# Editing a minibinder against a STAS/SEC14 domain-containing protein

The target is a STAS/SEC14 domain-containing protein from Flavobacteriaceae.

Target sequence: MLTKEIELDFGKLYVHENILIAKLDEGILLNVQSNKRLLKLGAEIFKNKDYGYISHRVNSYAVDPMVYIDSAKTSSLKAIAVVSENEMTRKNAEGVEKKFYKDNNCFSVFRTLEEAVVWIKTRI

Starting binder: SNGYTEEELRKMLEEFFDFLSDLIEQLAKSNSKKDRENAQILQMALQQFQTLLKRIPAREVWEFLVDFVKDFEDPETRKIMIKKLNEIANQ

In silico complex, binder last:
């Protein structure tokens, strides 16, 4: 797997084809300001071409609901996948977080990264 | 006219939030694992809706809330919430 690694002060990002994969740090709050940094990176890395984002939740962190509302305004970001081995994390993402994103068909929750990558490719 | 004012929607949301707080407390004390999991989901949702109400118009928060309630996975909990939502909307 060809993977470019990007280090941030709140986590690590990985680039795989047209997918931005985030492993963010334990205990952080992903808010509108920090999410705008992720959106800017996505736009720059993929040269404003369509891309997908995977929230790979190895660590526990919070997401401000305004992040999803704000992310929905980014035309090149086509889909968001949440990946977690934790059942409750997946239920919260599916039942709550998904509702704040523009189109339910563009937000999905998976147990494994492999499932998320396959799904994202159908959206970009 | 065609709907509720901002102030009316805020009062409706606050009433529903109070109802949710009570429902969450009841579910959290349940012997059922499913009920306790539903309590956790509702607690996260309540926090998110309260956060949104500070930042976006009450009408938009109400629309998110209605969609959330109608799509809630557990049918018993969904039914209880829909009933309350309808009671508030018919005041």
């Amino acid at each position: 797997m060809l993977t470019k690694e990007i280090e941030l002060d709140f986590g690590k990002l990985y680039v795989h084809e047209n997918i931005l994969i985030a492993k963010l740090d334990e205990g952080i709050l992903l808010n509108v300001q920090s999410n705008k940094r992720l959106l800017k990176l996505g736009a720059e890395i993929f040269k404003n071409k369509d891309y997908g984002y995977i929230s790979h939740r190895v660590n526990s962190y919070a997401v401000d609901p305004m992040v999803y509302i704000d992310s929905a305004k980014t035309s090149s970001l086509k889909a968001i996948a949440v990946v977690s081995e934790n059942e409750m994390t997946r239920k919260n993402a599916e039942g709550v977080e998904k509702k704040f994103y523009k189109d339910n068909n563009c937000f999905s929750v998976f147990r494994t990264l492999e499932e998320a990558v396959v799904w994202i490719k159908t959206r970009i | 006219s065609n709907g509720y004012t901002e102030e009316e929607l805020r009062k409706m949301l606050e009433e529903f939030f109070d109802f949710l707080s009570d429902l969450i407390e009841q579910l959290a004390k349940s012997n059922s694992k499913k009920d306790r999991e539903n309590a956790q989901i509702l607690q996260m949702a309540l926090q998110q809706f309260q956060t949104l109400l500070k930042r976006i118009p009450a009408r938009e928060v109400w629309e998110f809330l209605v969609d959330f309630v109608k799509d809630f996975e557990d049918p018993e909990t969904r039914k209880i919430m829909i009933k309350k939502l309808n009671e508030i909307a018919n005041q």

All structures here are computed rather than measured, and every effect on binding is a prediction drawn from them.

## Helix 3 and the target helix ending at Phe100

The first round tests F64I, which scores level with the starting design. Phe64, on binder helix 3, lies against the target's Ile69, Lys99 and Phe100. Isoleucine loses Ile69 but keeps the others, while the binder's Phe68 picks up Lys99. The ring appears dispensable, but the starting design remains the running best.

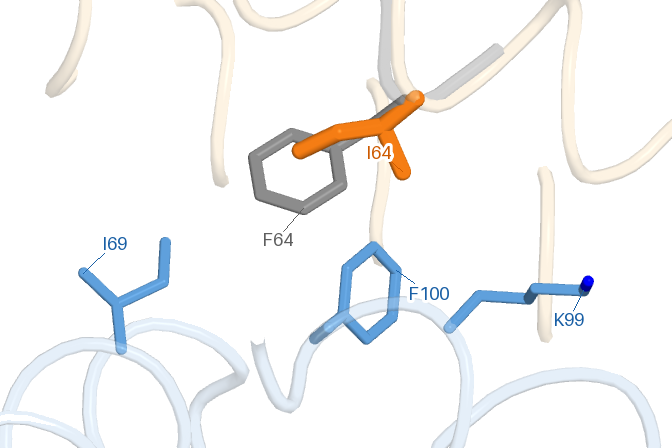
F64I beside target Ile69, Lys99 and Phe100, with the old side chain gray, the new one orange and target residues blue. In every panel, a dashed line is a polar contact in that particular model; a bond that most other predictions lack is treated as absent in the text.

Round 2, R55H+F68V+T77V, scores far below the running best. Before the edits, the binder's Arg55 forms a salt bridge with target Asp64 and touches Met66, Phe68 rests on target Gly95, and Thr77, on helix 4, has no consistent partner. The variant cannot be placed reliably. A shorter, mostly neutral histidine would probably lose the salt bridge, although no edit is isolated.

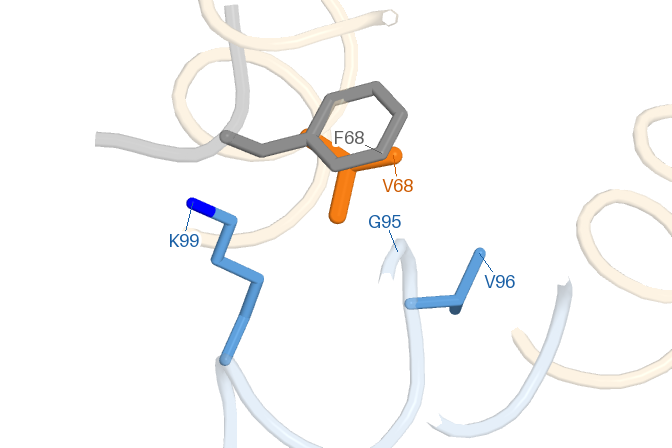
F68V with target Gly95, Val96 and Lys99.

With F68Q alone, in round 3, predicted affinity falls. The binder adopts a different pose, in which Gln68 meets the target's Met88 instead of Gly95. Glycine leaves a flat patch of helix exposed, and a polar amide may cover it less well than a nonpolar group.

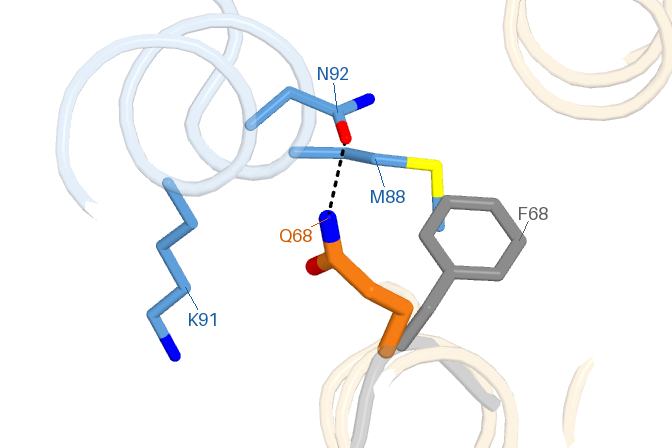
F68Q near target Met88, Lys91 and Asn92, with the old binder superposed on the new pose.

## Helix 2 across Met88, Val96 and Pro65

Round 4 combines I41G+Q48H+F49Q and is predicted to be very harmful. These positions line binder helix 2: Ile41 covers target Met88, Gln48 hydrogen-bonds to the backbone of target Val63 while touching Pro65 and Phe100, and Phe49 also meets Phe100. No dependable pose emerges afterwards. Glycine removes a side chain and tends to destabilize helices, but the other edits may contribute.

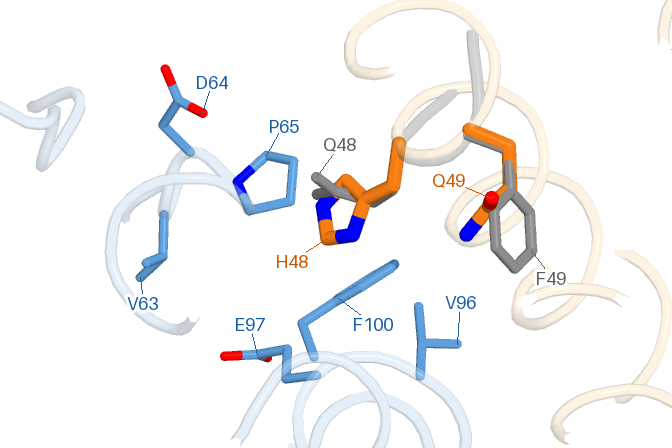
Q48H+F49Q superposed on the earlier pose, near target Val63, Pro65 and Phe100.

Under E37W+Q48Y+F49V, in round 5, the modelled interface deteriorates sharply. The binder's Glu37 normally touches target Met88 and pairs with Lys91, despite the like charge of nearby Glu87. Tryptophan cannot form that salt bridge, and Tyr48 might crowd its site, but the variant's placement is too uncertain to distinguish these explanations.

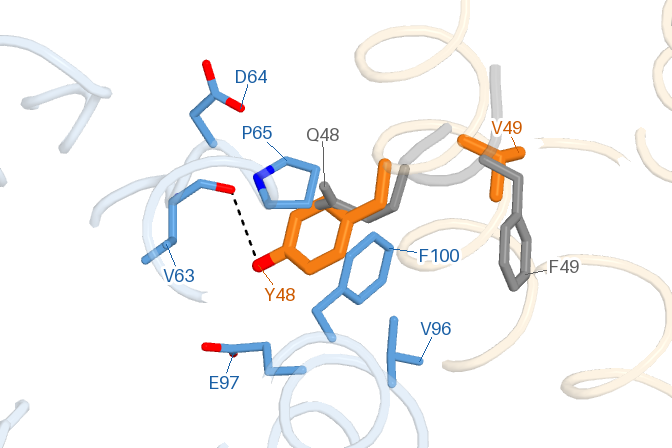
Q48Y+F49V with target Val63, Pro65, Val96 and Phe100.

Round 6 makes the single edit A45M, and predicted affinity falls steeply. The binder's Ala45 sits directly against target Val96, whereas methionine yields no convincing arrangement of the two proteins. The likely reason is steric: where helices approach closely enough for a methyl group to touch, a long side chain can force them apart.

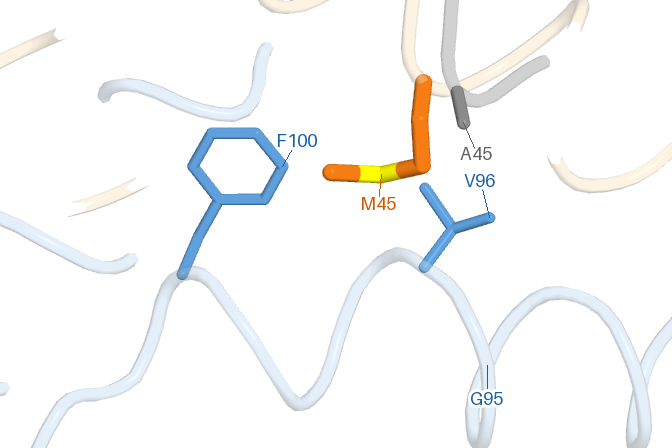
A45M with target Gly95, Val96 and Phe100.

Round 7 combines Q48M+F49A+F68I, and the modelled interaction gets stronger. Met48 gives up the hydrogen bond to target Val63 and lies along Pro65, Glu97 and Phe100. Ala49 only grazes Phe100, while Ile68, on helix 3, trades target Gly95 for Val96, Lys99 and Phe100. Elsewhere, the binder's Met44 loses target Glu97, and its Ile56 loses target Met66. Aliphatic side chains may fit around Phe100 better than the original set, although the gain belongs to the edits jointly. All three are carried forward in the new running best.

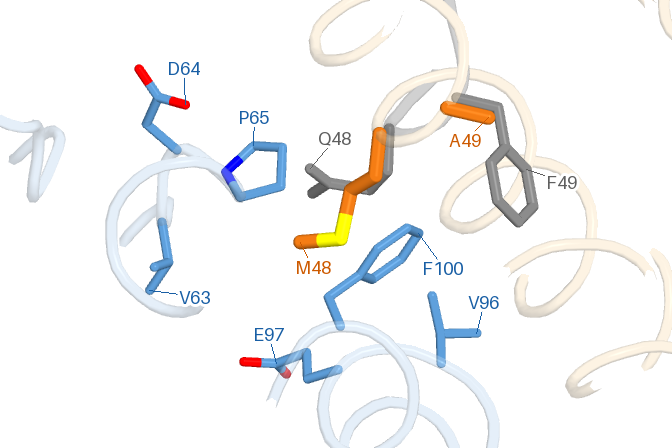
Q48M+F49A with target Val63, Pro65, Glu97 and Phe100.

## The contacts around Met88, Lys91 and Asn92

I41A, in round 8, scores far below the running best. The binder's Ile41 rests against target Met88, and with alanine there the complex is no longer modelled with confidence. Alanine favors helices, so lost hydrophobic contact is a likelier cause than a disturbed backbone. This also suggests that I41G contributes to the decline in round 4.

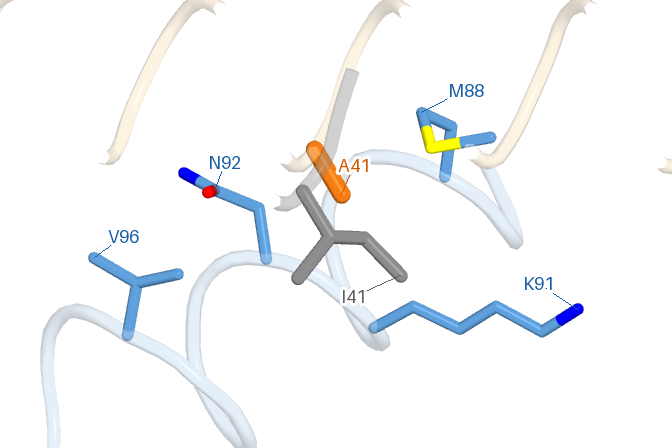
I41A with target Met88, Lys91, Asn92 and Val96.

In round 9, E37Y+A49L+I68K makes the modelled interaction much weaker. The edits remove Glu37's salt bridge to target Lys91, add bulk beside target Phe100, and put a positive charge where Ile68 meets target Val96, Lys99 and Phe100. Any of these could be costly, and there is no trustworthy pose to show which matters most.

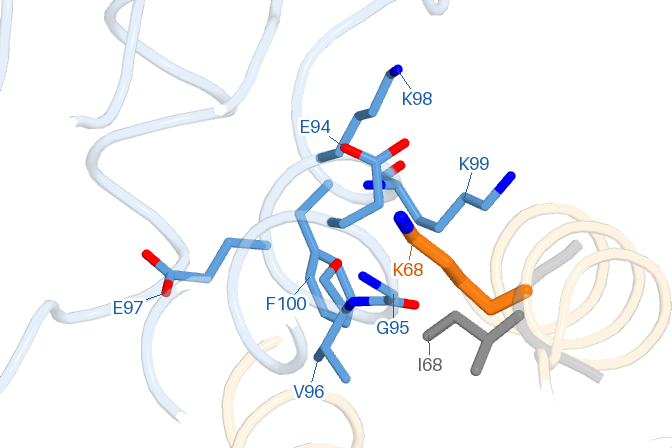
I68K superposed on the earlier pose, near target Val96, Lys98, Lys99 and Phe100.

Round 10 tests M44N, and predicted affinity rises. The binder's Met44 leans on target Asn92 and Val96, whereas Asn44 forms a hydrogen bond with Asn92. The close approach between the negative charges of binder Glu37 and target Glu87 also disappears. A short amide seems to match this polar spot better than a long nonpolar chain, and M44N joins the running best.

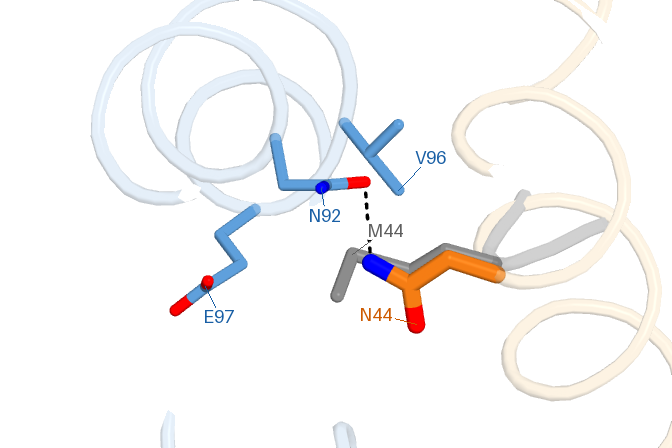
M44N with target Asn92, Val96 and Glu97.

## Along the target from Asn92 to Lys102

Round 11 applies F64I to the current background, and the modelled interface improves. Both phenylalanine and isoleucine contact target Lys99 and Phe100, but the binder's loop residue Ile56 now regains target Met66. Unlike in round 1, Phe64 has no contact with target Ile69 to lose. The smaller residue may let the remodelled binder settle more closely, illustrating how an edit's effect can depend on its neighbors. F64I is carried forward.

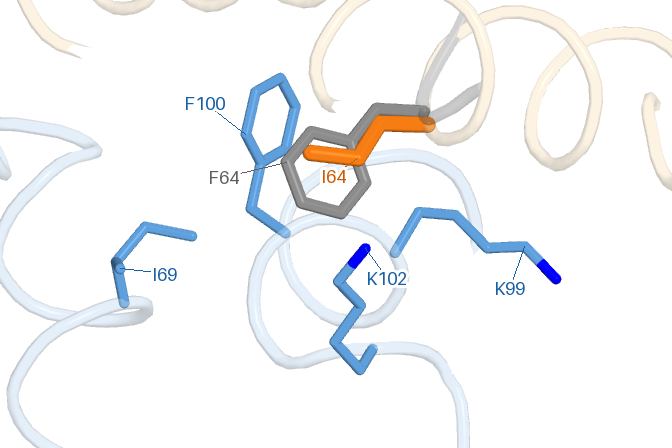
F64I with target Ile69, Lys99, Phe100 and Lys102.

I68E, in round 12, is predicted to be severely harmful. The binder's Ile68 lies against target Val96, Lys99 and Phe100, and glutamate leaves the binding mode unresolved. Although a nearby lysine might seem to invite an acid, its long hydrocarbon stem also offers nonpolar surface. Burying a carboxylate here probably costs more than any charge pairing returns.

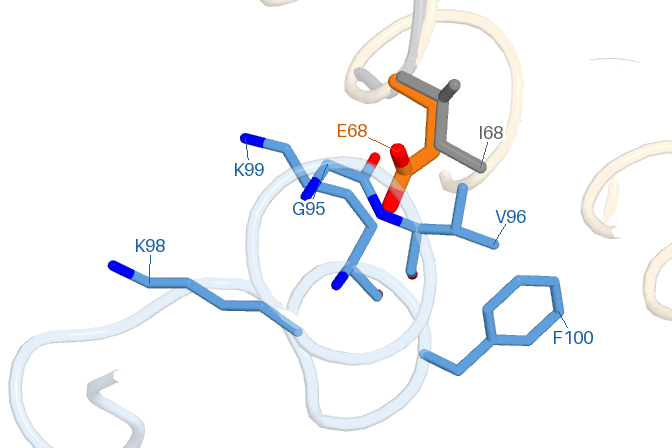
I68E superposed on the earlier pose, near target Val96, Lys99 and Phe100.

Round 13 introduces N44W, which scores below the running best. Tryptophan replaces the hydrogen bond to target Asn92 with packing against Asn92 and Val96, much like the original methionine. Target Lys102 gains a salt bridge with binder Glu60 and a contact with Ile64, yet these apparently do not compensate. Position 44 again seems to reward polar pairing over bulk.

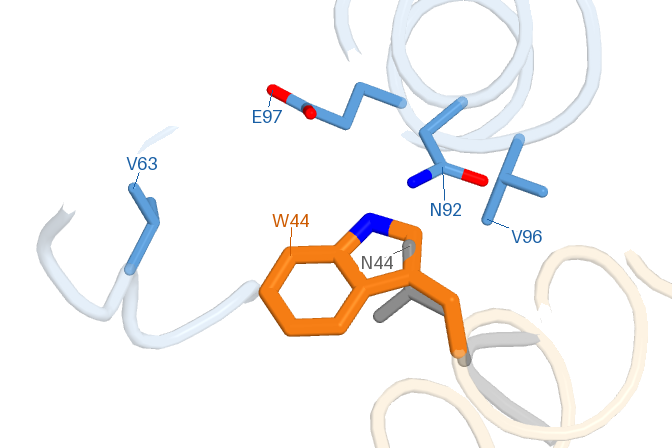
N44W with target Val63, Asn92, Val96 and Glu97.

Predicted affinity is essentially unchanged by I68V in round 14. Valine keeps target Lys99 but no longer reaches Val96 or Phe100, while binder Glu60 forms a salt bridge with target Lys102. A smaller branched hydrophobe thus appears acceptable, which hints that the other edits matter in round 2, though the background differs. The running best retains Ile68.

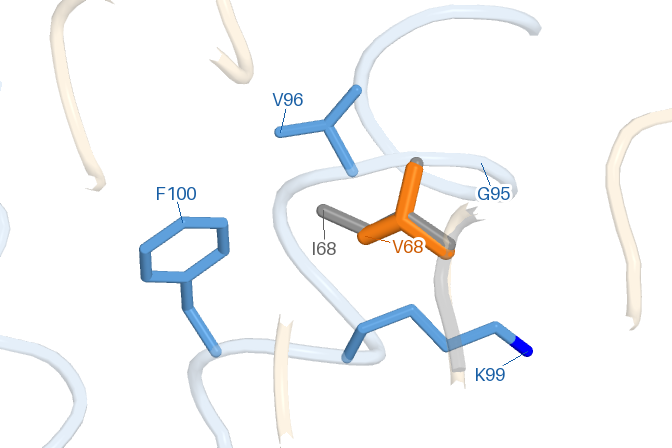
I68V with target Gly95, Val96, Lys99 and Phe100.

## Helix 2 against Val96 and the Asp64 to Met66 segment

With A45D+R55V+E73H, in round 15, the modelled interaction gets far weaker. Aspartate brings a charge to Ala45's close contact with target Val96, and valine cannot reproduce Arg55's salt bridge to target Asp64. Glu73, in a binder loop, only brushes target Lys91. The first two edits are the likelier causes, but the variant has no reliable pose and their effects cannot be separated.

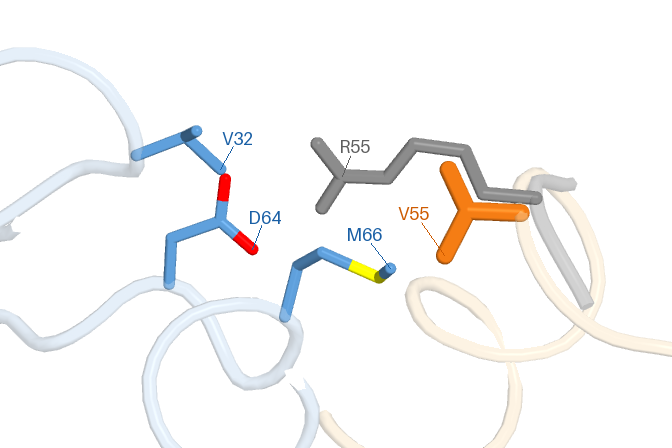
R55V superposed on the earlier pose, near target Val32, Asp64 and Met66.

Round 16, L9Y+Q40E+M48F, is predicted to be harmless but brings no clear gain. Position 9, on binder helix 1, has no lasting target contact before or after, and Glu40 touches target Met88 as glutamine does. Met48 by now meets the target's Pro65, Tyr68 and Phe100; phenylalanine exchanges Tyr68 for Val96 and Glu97. The site seems able to hold either hydrophobe, and the running best is unchanged.

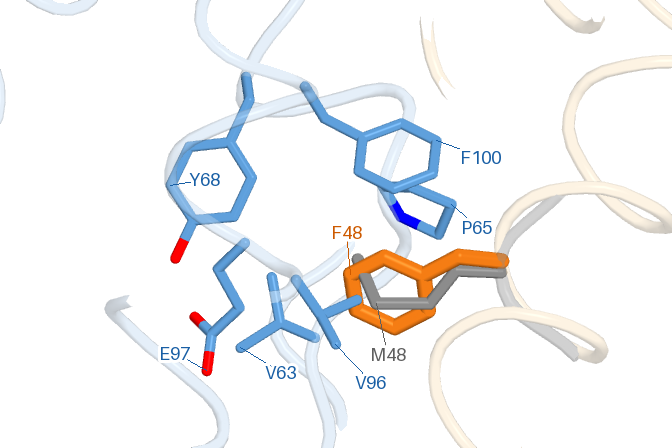
M48F with target Pro65, Tyr68, Val96, Glu97 and Phe100.

## The interface as a whole

The best design overall comes from round 11. It carries M44N+Q48M+F49A+F64I+F68I, scores far above the starting design and has a confidently modelled interface.

Final binder: SNGYTEEELRKMLEEFFDFLSDLIEQLAKSNSKKDRENAQILQNALQMAQTLLKRIPAREVWEILVDIVKDFEDPETRKIMIKKLNEIANQ

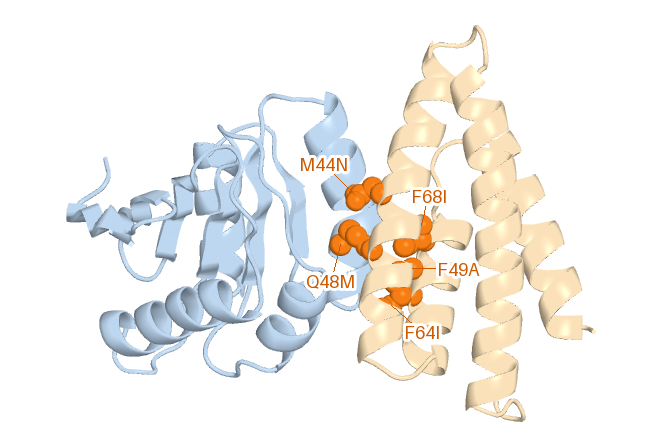
The final complex, with the target pale blue, the binder pale orange and side chains that differ from the start as orange spheres.

The predictions favor a largely aliphatic surface on binder helices 2 and 3, wrapped around the target's Phe100. Met48, Leu52, Ile64 and Ile68 all touch that ring, with a small alanine alongside at 49. Phenylalanine at 48 and valine at 68 appear tolerable in the backgrounds tested. Further along helix 2, the models favor a substantial hydrophobe at 41 against target Met88 and a very small residue at 45 against target Val96. Thr51 and Ile56 extend the packing over target Pro65 and Met66.

Around this core, the predictions favor matched polar partners. The binder's Asn44 hydrogen-bonds to target Asn92, and its Glu37, Arg55 and Asp71 form salt bridges with target Lys91, Asp64 and Lys99, respectively. These bridges seem worth preserving, although none is tested alone. The changes to avoid, as predicted from single edits, are truncating Ile41, enlarging Ala45, replacing Asn44 with a bulky hydrophobe, and placing a polar or charged side chain at binder position 68.